# Mutational analysis of a minibinder against FlgN

Target, flagellar protein FlgN of Oceanobacillus alkalisoli: MNELRLALTELTNLHRELLDISVEKTEWIKAGNIDNLQQTLVNERQLVRKIEKAEKIRTRLVNNWVEAEGMTEPNPTITFILEQMINETDKRELEEVAIGLTKVITELKAQEKLNLALINQSMQFVHMSLDLMSPSLKNMNYSNTDKPSTEQPNRSIFDSKA

Starting design, a 72-residue minibinder: MSFQESMERFREYLKNLKIDLSGNNKEDIKAILKFLIGFVEPLEEDAKQNGSPLAEELKKLKKELEEKLKKV

Folding the sequences together gives this model.
């Protein structure tokens, strides 16, 4: 049981690090700091791999505990383990760590929603920037045309029927 | 960040590059498009890494920017 509590503590610490990275990402997007944003994405990938390894360890410890107790449970949860525990001190300590992990994951999900909204706003920024350039881009694409900007549209002999 | 703050960052960036939006200067237009491509690329990477539905939209936006850059 002590090993499981330590595994949940490790997962909590890793998710807290991921939350910090997510907060950094927000600031680098706001600042337009491409180099730091790219480094944050590298650090994020590395941390996700650590979380995946720590989750495999937690899963193995849970399955080993269920087997050692002589139980059959196809996807045992921490809640299932808490319901089976007899020692109240060990039960409270495991529950506290599990609640702490849940709180960090909830904060992380909220930060990820904020980052998604920021990326969407950043796309709107890019679209508006293109709209501001649109007259200049059209003039470059139409270079050397004989049609002045004040020409009446219906005076063109080249109407689309041709 | 509000959309207004994003637009002010873009205008400040242009001032730092001494780019005039009112002109047909090819070098200024190229610089703006290169900046926008560089800004979109890490956003697309982030969206892909996190499984975001915005990844496809960012990919299309980057492709549009690249095609416009070729025509300048």
């Amino acid at each position: 049981m002590n090993e499981l509590r330590l595994a949940l503590t490790e997962l909590t610490n890793l998710h807290r690090e991921l939350l910090d990275i997510s907060v950094e990402k927000t600031e680098w997007i706001k600042a337009g700091n491409i180099d730091n944003l790219q480094q944050t994405l590298v650090n994020e990938r590395q941390l996700v791999r650590k979380i995946e390894k720590a989750e495999k360890i937690r899963t193995r410890l849970v399955n080993n505990w269920v087997e050692a107790e002589g139980m059959t449970e196809p996807n045992p949860t921490i809640t299932f383990i808490l319901e089976q525990m007899i020692n109240e001190t060990d039960k409270r300590e495991l529950e506290e760590v599990a609640i702490g992990l849940t709180k960090v994951i909830t904060e992380l999900k909220a930060q990820e929603k904020l980052n998604l909204a920021l990326i969407n706003q950043s796309m709107q920024f890019v679209h508006m920037s293109l709209d501001l350039m649109s007259p200049s881009l059209k003039n470059m694409n139409y270079s050397n045309t004989d049609k002045p900007s004040t020409e009446q549209p219906n005076r063109s002999i080249f109407d689309s029927k041709a | 960040m509000s959309f207004q703050e994003s637009m002010e960052r873009f205008r400040e960036y242009l001032k730092n590059l001494k780019i005039d939006l009112s002109g047909n200067n090819k070098e200024d237009i190229k610089a703006i498009l290169k900046f926008l491509i560089g800004f979109v690329e890490p956003l697309e990477e982030d969206a892909k890494q996190n499984g975001s539905p915005l990844a496809e939209e960012l990919k299309k936006l980057k492709k549009e920017l690249e095609e416009k850059l070729k025509k300048v």

The site is largely helical and hydrophobic. The binder's three helices initially cover a stretch from target Leu116 to Met140, including Phe125, Val126 and Met133. Helix 2 also reaches target Ile29, Leu37 and Leu41, and the charged Lys25, Glu44 and Arg45. All structures and binding effects described here are predicted by computation, not measured in the laboratory.

Mutations are always in the binder, and residues of FlgN are marked "target".

## 1. Ile29Ser

Ile29Ser is predicted to leave binding essentially as it is, and is not retained. In helix 2, isoleucine rests against target Met133, Leu137 and Met140, whereas the small, polar serine only grazes target Met133. This hydrophobic packing appears dispensable in the starting design.

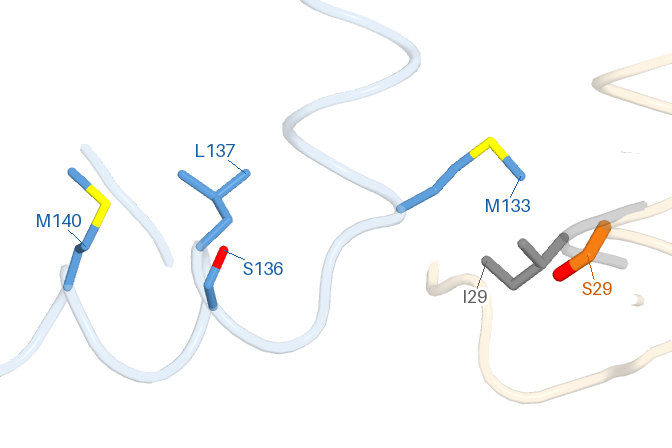
Ile29Ser beside target Met133, Leu137 and Met140, with the old side chain gray, the new one orange and target residues blue. In every panel, a dashed line is a polar contact in that particular model; the text follows the consensus of the predictions, so the two can differ.

## 2. Ser6Gly, Leu36Phe, Glu45Arg, Asp46Glu

Computed against the running best, this mutant is strongly negative for binding and is discarded. No reliable pose emerges. Originally, Ser6 in helix 1 touches target Phe125, while in helix 2 Leu36 contacts target Val126 and Ser129, and Glu45 and Asp46 form salt bridges with target Arg45 and Lys25, respectively. Charge repulsion from the new arginine is one plausible cause, though it is not tested alone.

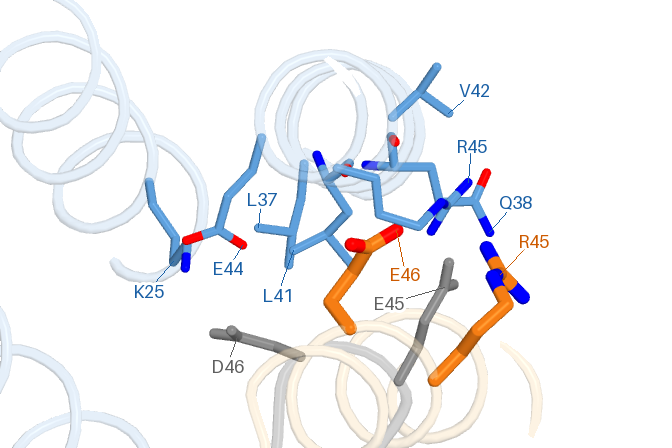
Asp46Glu and Glu45Arg, laid onto the earlier pose, near target Lys25, Leu41, Glu44 and Arg45.

## 3. Phe3His, Asn24Gln, Leu43Tyr, Lys71Thr

After these mutations, the binder is predicted to bind more loosely, so the running best stands. Position 3 in helix 1 loses its packing on target Gln124 and Met128. In helix 2, Tyr43 adds target Leu37 and Ser122 to leucine's partners, target Ile29 and Ile119, and the pose shifts, possibly to accommodate the ring. Loop residue Gln24 still hydrogen-bonds to target Ser136, and position 71 had little contact to lose.

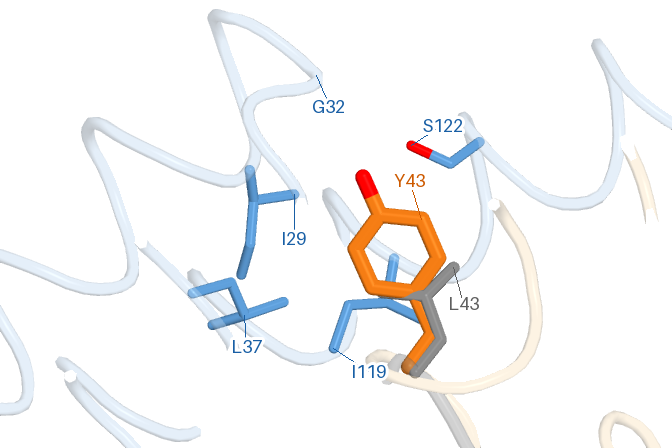
Leu43Tyr among target Ile29, Leu37, Ile119 and Ser122.

## 4. Lys26Arg, Leu36Ala

With the running best as the baseline, this pair sharply lowers predicted affinity and is dropped. The complex cannot be modelled with confidence. Both positions lie in helix 2, Lys26 against target Met140 and Leu36 against target Val126 and Ser129. Alanine could leave a cavity, but the arginine may also contribute.

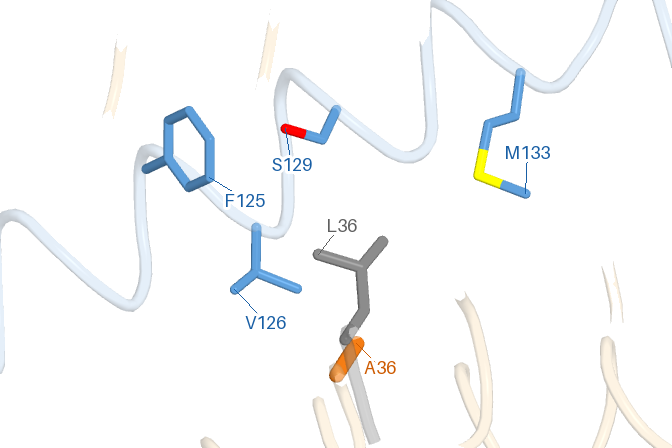
Leu36Ala near target Phe125, Val126, Ser129 and Met133.

## 5. Ile29Leu

For predicted binding, Ile29Leu is neutral, and isoleucine stays. The pose shifts, and leucine packs against target Met133 but no longer target Leu137 or Met140. Together with the serine mutant, this suggests a permissive position.

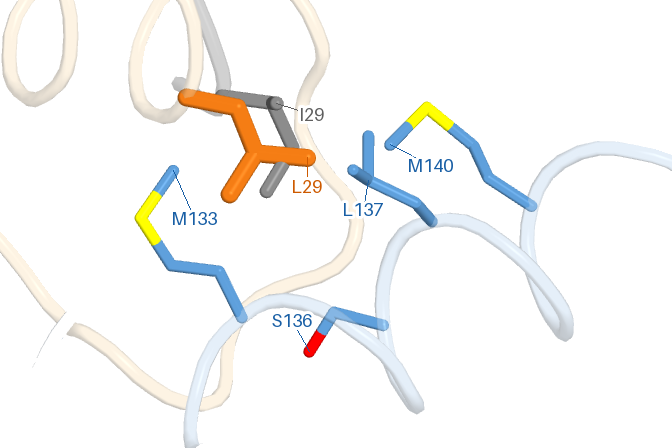
Ile29Leu beside target Met133, Leu137 and Met140.

## 6. Leu65Lys

Leu65Lys is predicted to weaken binding greatly and is rejected. Leucine in helix 3 contacts target Val126 and Leu130; with lysine, no dependable pose is found. This nonpolar patch probably cannot compensate for burying a charge.

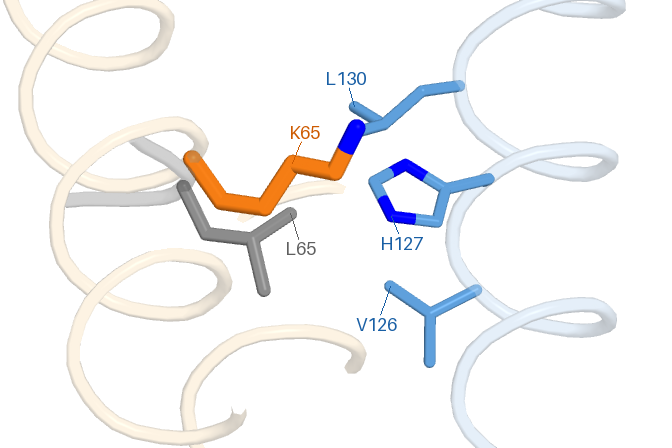
Leu65Lys, laid onto the earlier pose, near target Val126, His127 and Leu130.

## 7. Ser6Lys, Phe39Ala, Glu45Leu, Ser52Gln

The computed outcome relative to the running best is strongly negative, and the mutant is set aside. In helix 2, Phe39 spans target Gly32, Ser122, Phe125 and Val126, while alanine scarcely reaches the last of these. Leu45 exchanges the salt bridge to target Arg45 for packing on target Ile34 and Leu37, and the pose moves. Lys6 leaves target Phe125, and loop position 52 remains marginal. Losing the ring and the ion pair could both matter.

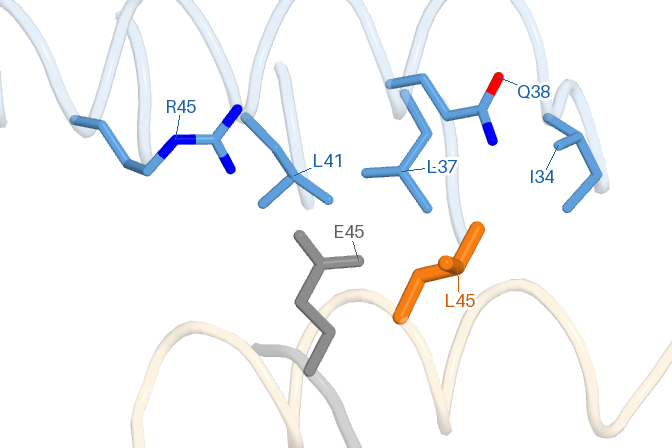
Glu45Leu near target Ile34, Leu37, Leu41 and Arg45.

## 8. Tyr13Phe, Asn50Gln

After this pair, the binder is predicted to bind tighter, and the mutant becomes the running best. In helix 1, Tyr13 has no stable target contact, but phenylalanine packs on target Phe125, perhaps because the ring is easier to bury without its hydroxyl. In helix 2, position 50 trades a hydrogen bond to target Glu44 for packing on target Leu116. Binder Phe35 and Phe39 also gain target Ile34. Added nonpolar contact may explain the improvement, though neither mutation is tested alone.

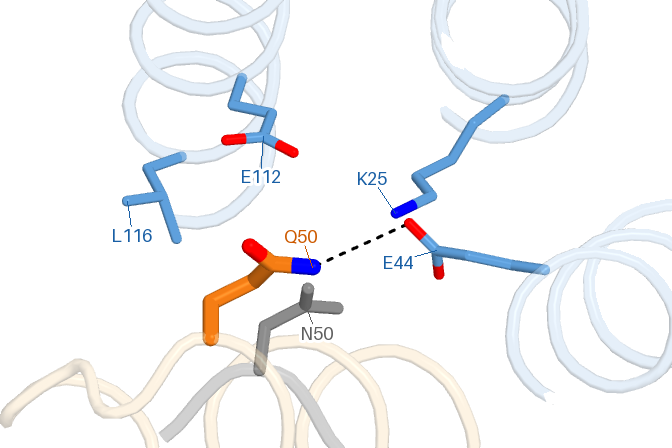
Asn50Gln near target Lys25, Glu44, Glu112 and Leu116.

## 9. Phe10Trp

Phe10Trp keeps predicted affinity near that of the running best and is not adopted. In helix 1, phenylalanine contacts target Phe125, Ser129 and Leu132, and tryptophan keeps only the first. New packing elsewhere, including binder Leu21 on target Met133, may offset the loss.

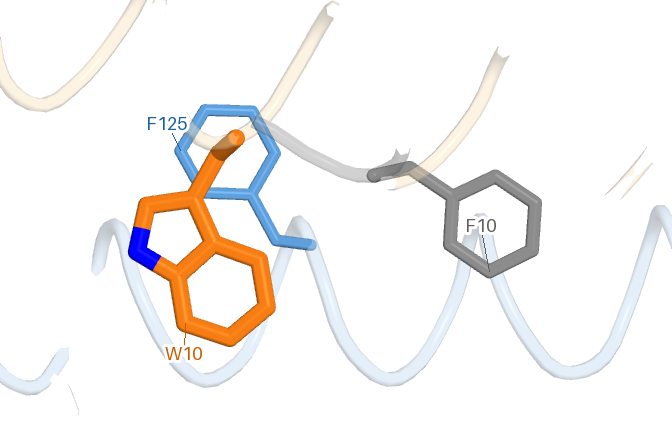
Phe10Trp beside target Phe125, with the old binder laid onto the new pose.

## 10. Val40Glu

For modelled binding, Val40Glu is detrimental, so valine stays. Valine in helix 2 packs against target Val126, whereas glutamate finds no lasting partner. As at position 65, a charge seems ill suited to this hydrophobic surface.

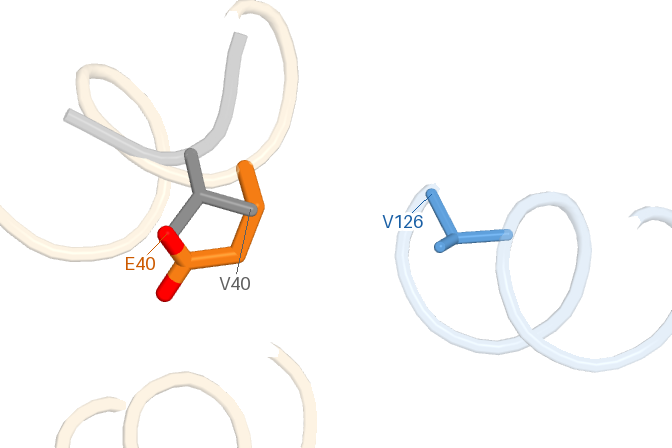
Val40Glu beside target Val126.

## 11. Phe3Trp, Val40Met, Leu54Ser, Glu57Gly

These mutations are expected to weaken binding severely and are not kept. Trp3 and Met40 preserve contact with target Met128 and Val126, respectively. In helix 3, Ser54 replaces packing on target Ile119 and Asn120 with a hydrogen bond to the latter, and Gly57 nearly loses target Met123. Reduced packing and glycine's tendency to destabilize helices are possible causes.

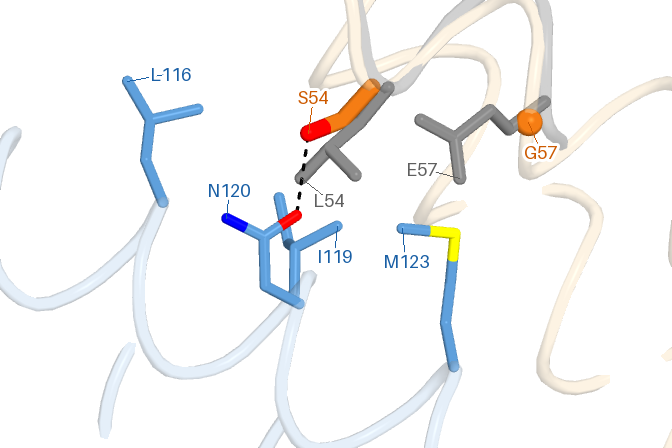
Leu54Ser and Glu57Gly near target Leu116, Ile119, Asn120 and Met123.

## 12. Arg9Gln, Leu17Asn, Asn25Glu, Lys68Ala

Computed against the running best, this mutant is positive for binding and takes its place. Two positions without steady contacts acquire them: Asn17 in helix 1 hydrogen-bonds to the backbone of target Ala31, and Glu25 in helix 2 hydrogen-bonds to target Ser136 and packs on target Met140. Gln9 keeps target Phe125 but gives up arginine's hydrogen bonds to target Ile29, Lys30 and Ser122, and Ala68 in helix 3 largely releases target Leu130.

Binder Phe10 and Arg11 also engage Phe158, in a loop near the target's C terminus. The new contacts plausibly outweigh the losses, but no single mutation can be credited.

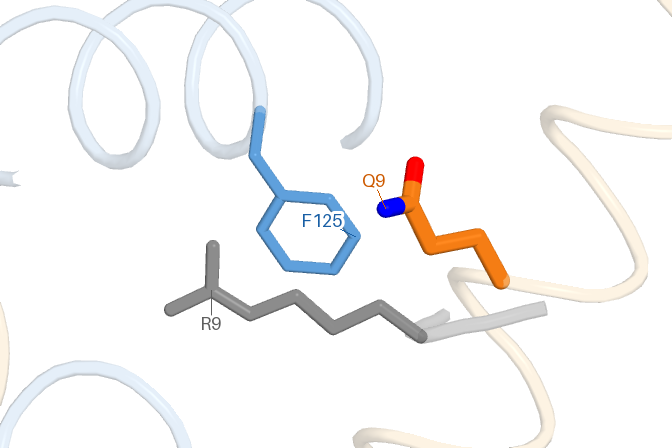
Arg9Gln beside target Phe125, with the old binder laid onto the new pose.

## 13. Phe10Leu, Glu25His, Asp46Pro, Leu61Lys

With these mutations, the binder is expected to bind far more loosely, and none is retained. No credible pose remains. The replaced residues include Phe10 on target Phe125 and Phe158, Glu25 bonded to target Ser136, and Asp46 paired with target Lys25. Proline may distort helix 2, and Lys61 brings charge to a helix 3 position facing target Met123, Val126 and His127. These effects cannot be separated.

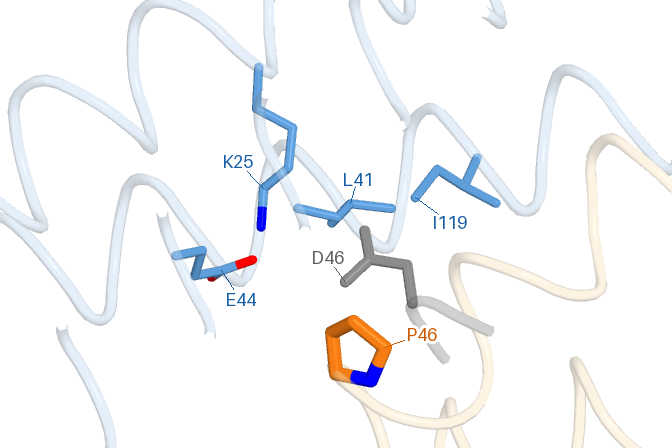
Asp46Pro near target Lys25, Leu41, Glu44 and Ile119.

## 14. Asp28Phe, Glu45Pro

Relative to the running best, this pair greatly lowers predicted affinity and is discarded. The binder cannot be placed reliably. Asp28 in helix 2 lies against target Phe158, where a ring might be too bulky. Proline at 45 removes the carboxylate that pairs with target Arg45 and could disrupt the same helix.

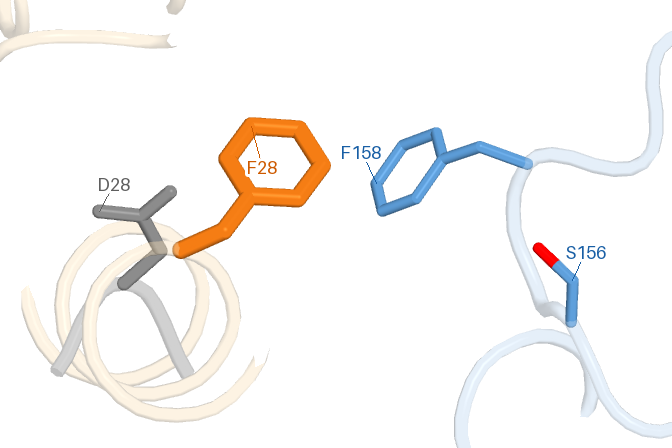
Asp28Phe near target Ser156 and Phe158.

## 15. Glu25Asp, Ser52Glu

For predicted binding, this pair is highly detrimental, leaving the running best unchanged. Asp25 loses glutamate's contacts with target Ser136 and Met140, and loop residue Glu52 loses serine's contact with target Leu116. Binder Arg11 also releases target Phe158. Aspartate may be too short, or the new charge may be unwelcome beside the target leucine.

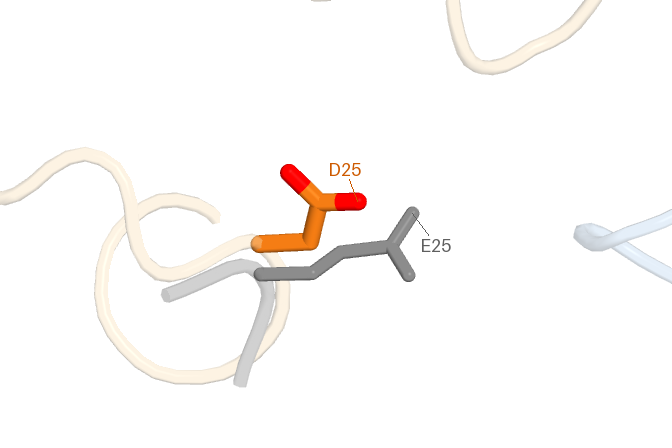
Glu25Asp, with the old binder laid onto the new pose and no target residue close enough to be drawn.

## 16. Leu43Val

Leu43Val is predicted to leave binding about the same and is not carried forward. The shorter side chain keeps target Ile119 but loses target Ile29. Binder Ala47 and Leu54 gain contact with target Ile119, which may compensate.

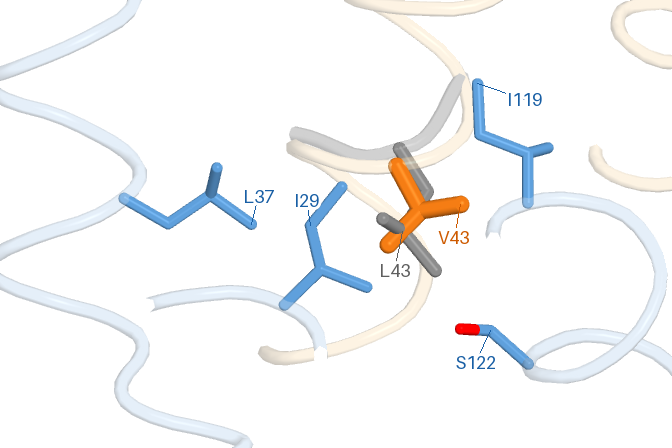
Leu43Val among target Ile29, Leu37, Ile119 and Ser122.

## 17. Ile32Ala

The computed outcome for Ile32Ala is positive for binding, making it the running best. Isoleucine in helix 2 packs on target Met133 and Phe158, which alanine only brushes. Meanwhile, binder Phe10 gains target Met133 and Glu25 gains target Ser156. Removing bulk may let neighbouring residues fit more closely, and alanine also favors helix formation.

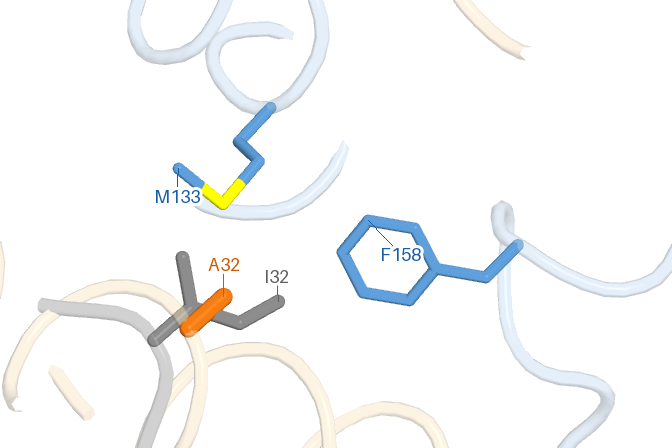
Ile32Ala beside target Met133 and Phe158.

## 18. Lys26Ile

After Lys26Ile, the binder is predicted to bind much more loosely, so lysine stays. Contact with target Met140 disappears, the pose shifts, and binder Met7 loses target Ile157 and Phe158. Lysine's long, flexible chain may suit this spot better than a branched one. Length and charge are not shown to suffice, since arginine appears only in a double mutant predicted to be much weaker.

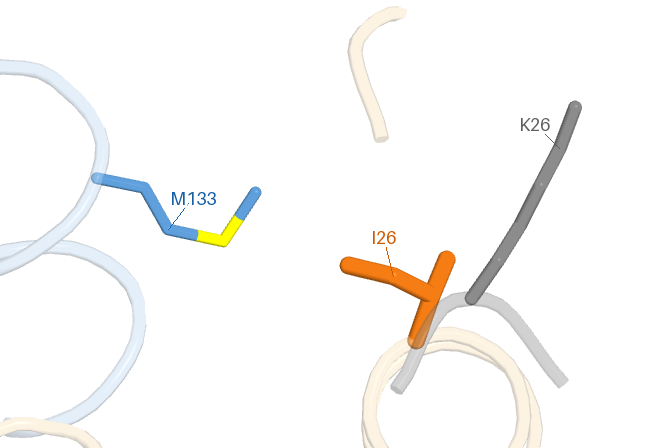
Lys26Ile near target Met133, with the old binder laid onto the new pose.

## 19. Leu21Val, Leu61Phe

With the running best as the baseline, this pair lowers predicted affinity steeply and is rejected. Loop residue Val21 lacks leucine's contact with target Phe158. Phe61 keeps target Met123 but loses target Val126 and His127. Insufficient reach at 21, a poorly fitting ring at 61, or both could be responsible.

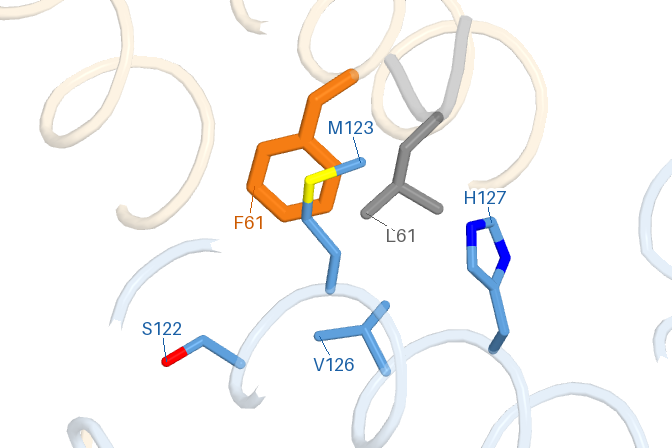
Leu61Phe near target Ser122, Met123, Val126 and His127.

## Final design and requirements of the site

The best design is mutant 17: MSFQESMEQFREFLKNNKIDLSGNEKEDIKAALKFLIGFVEPLEEDAKQQGSPLAEELKKLKKELEEALKKV

It carries Arg9Gln, Tyr13Phe, Leu17Asn, Asn25Glu, Ile32Ala, Asn50Gln and Lys68Ala. Its interface is modelled confidently, and its predicted binding is far better than that of the starting design.

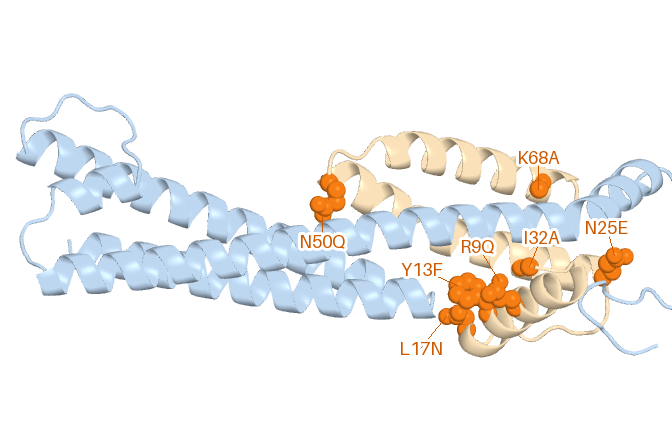
The final complex, with the target pale blue, the binder pale orange and side chains that differ from the start as orange spheres.

The predictions favor a broad hydrophobic face. Aromatic binder residues at 10 and 13 cover target Phe125, while Leu36, Phe39, Val40, Leu61 and Leu65 surround target Val126. Binder Met7, Phe10, Leu14 and Leu21 gather around target Phe158, where a small residue at 32 is preferred to isoleucine. Single mutants support keeping 40 and 65 nonpolar and 26 as lysine, and indicate some tolerance at 10, 29 and 43.

The favored design also has polar partners around this face: Asn17 for the backbone of target Ala31, Glu25 for target Ser136, and acidic residues at 45 and 46 for target Arg45 and Lys25. Their individual importance is less certain because they change only in combinations.

The predictions argue most clearly against charges facing target Val126 and Leu130, and against isoleucine at 26. More tentatively, they disfavor proline or glycine within the binding helices and shortened side chains at 21, 25, 36, 39 and 54.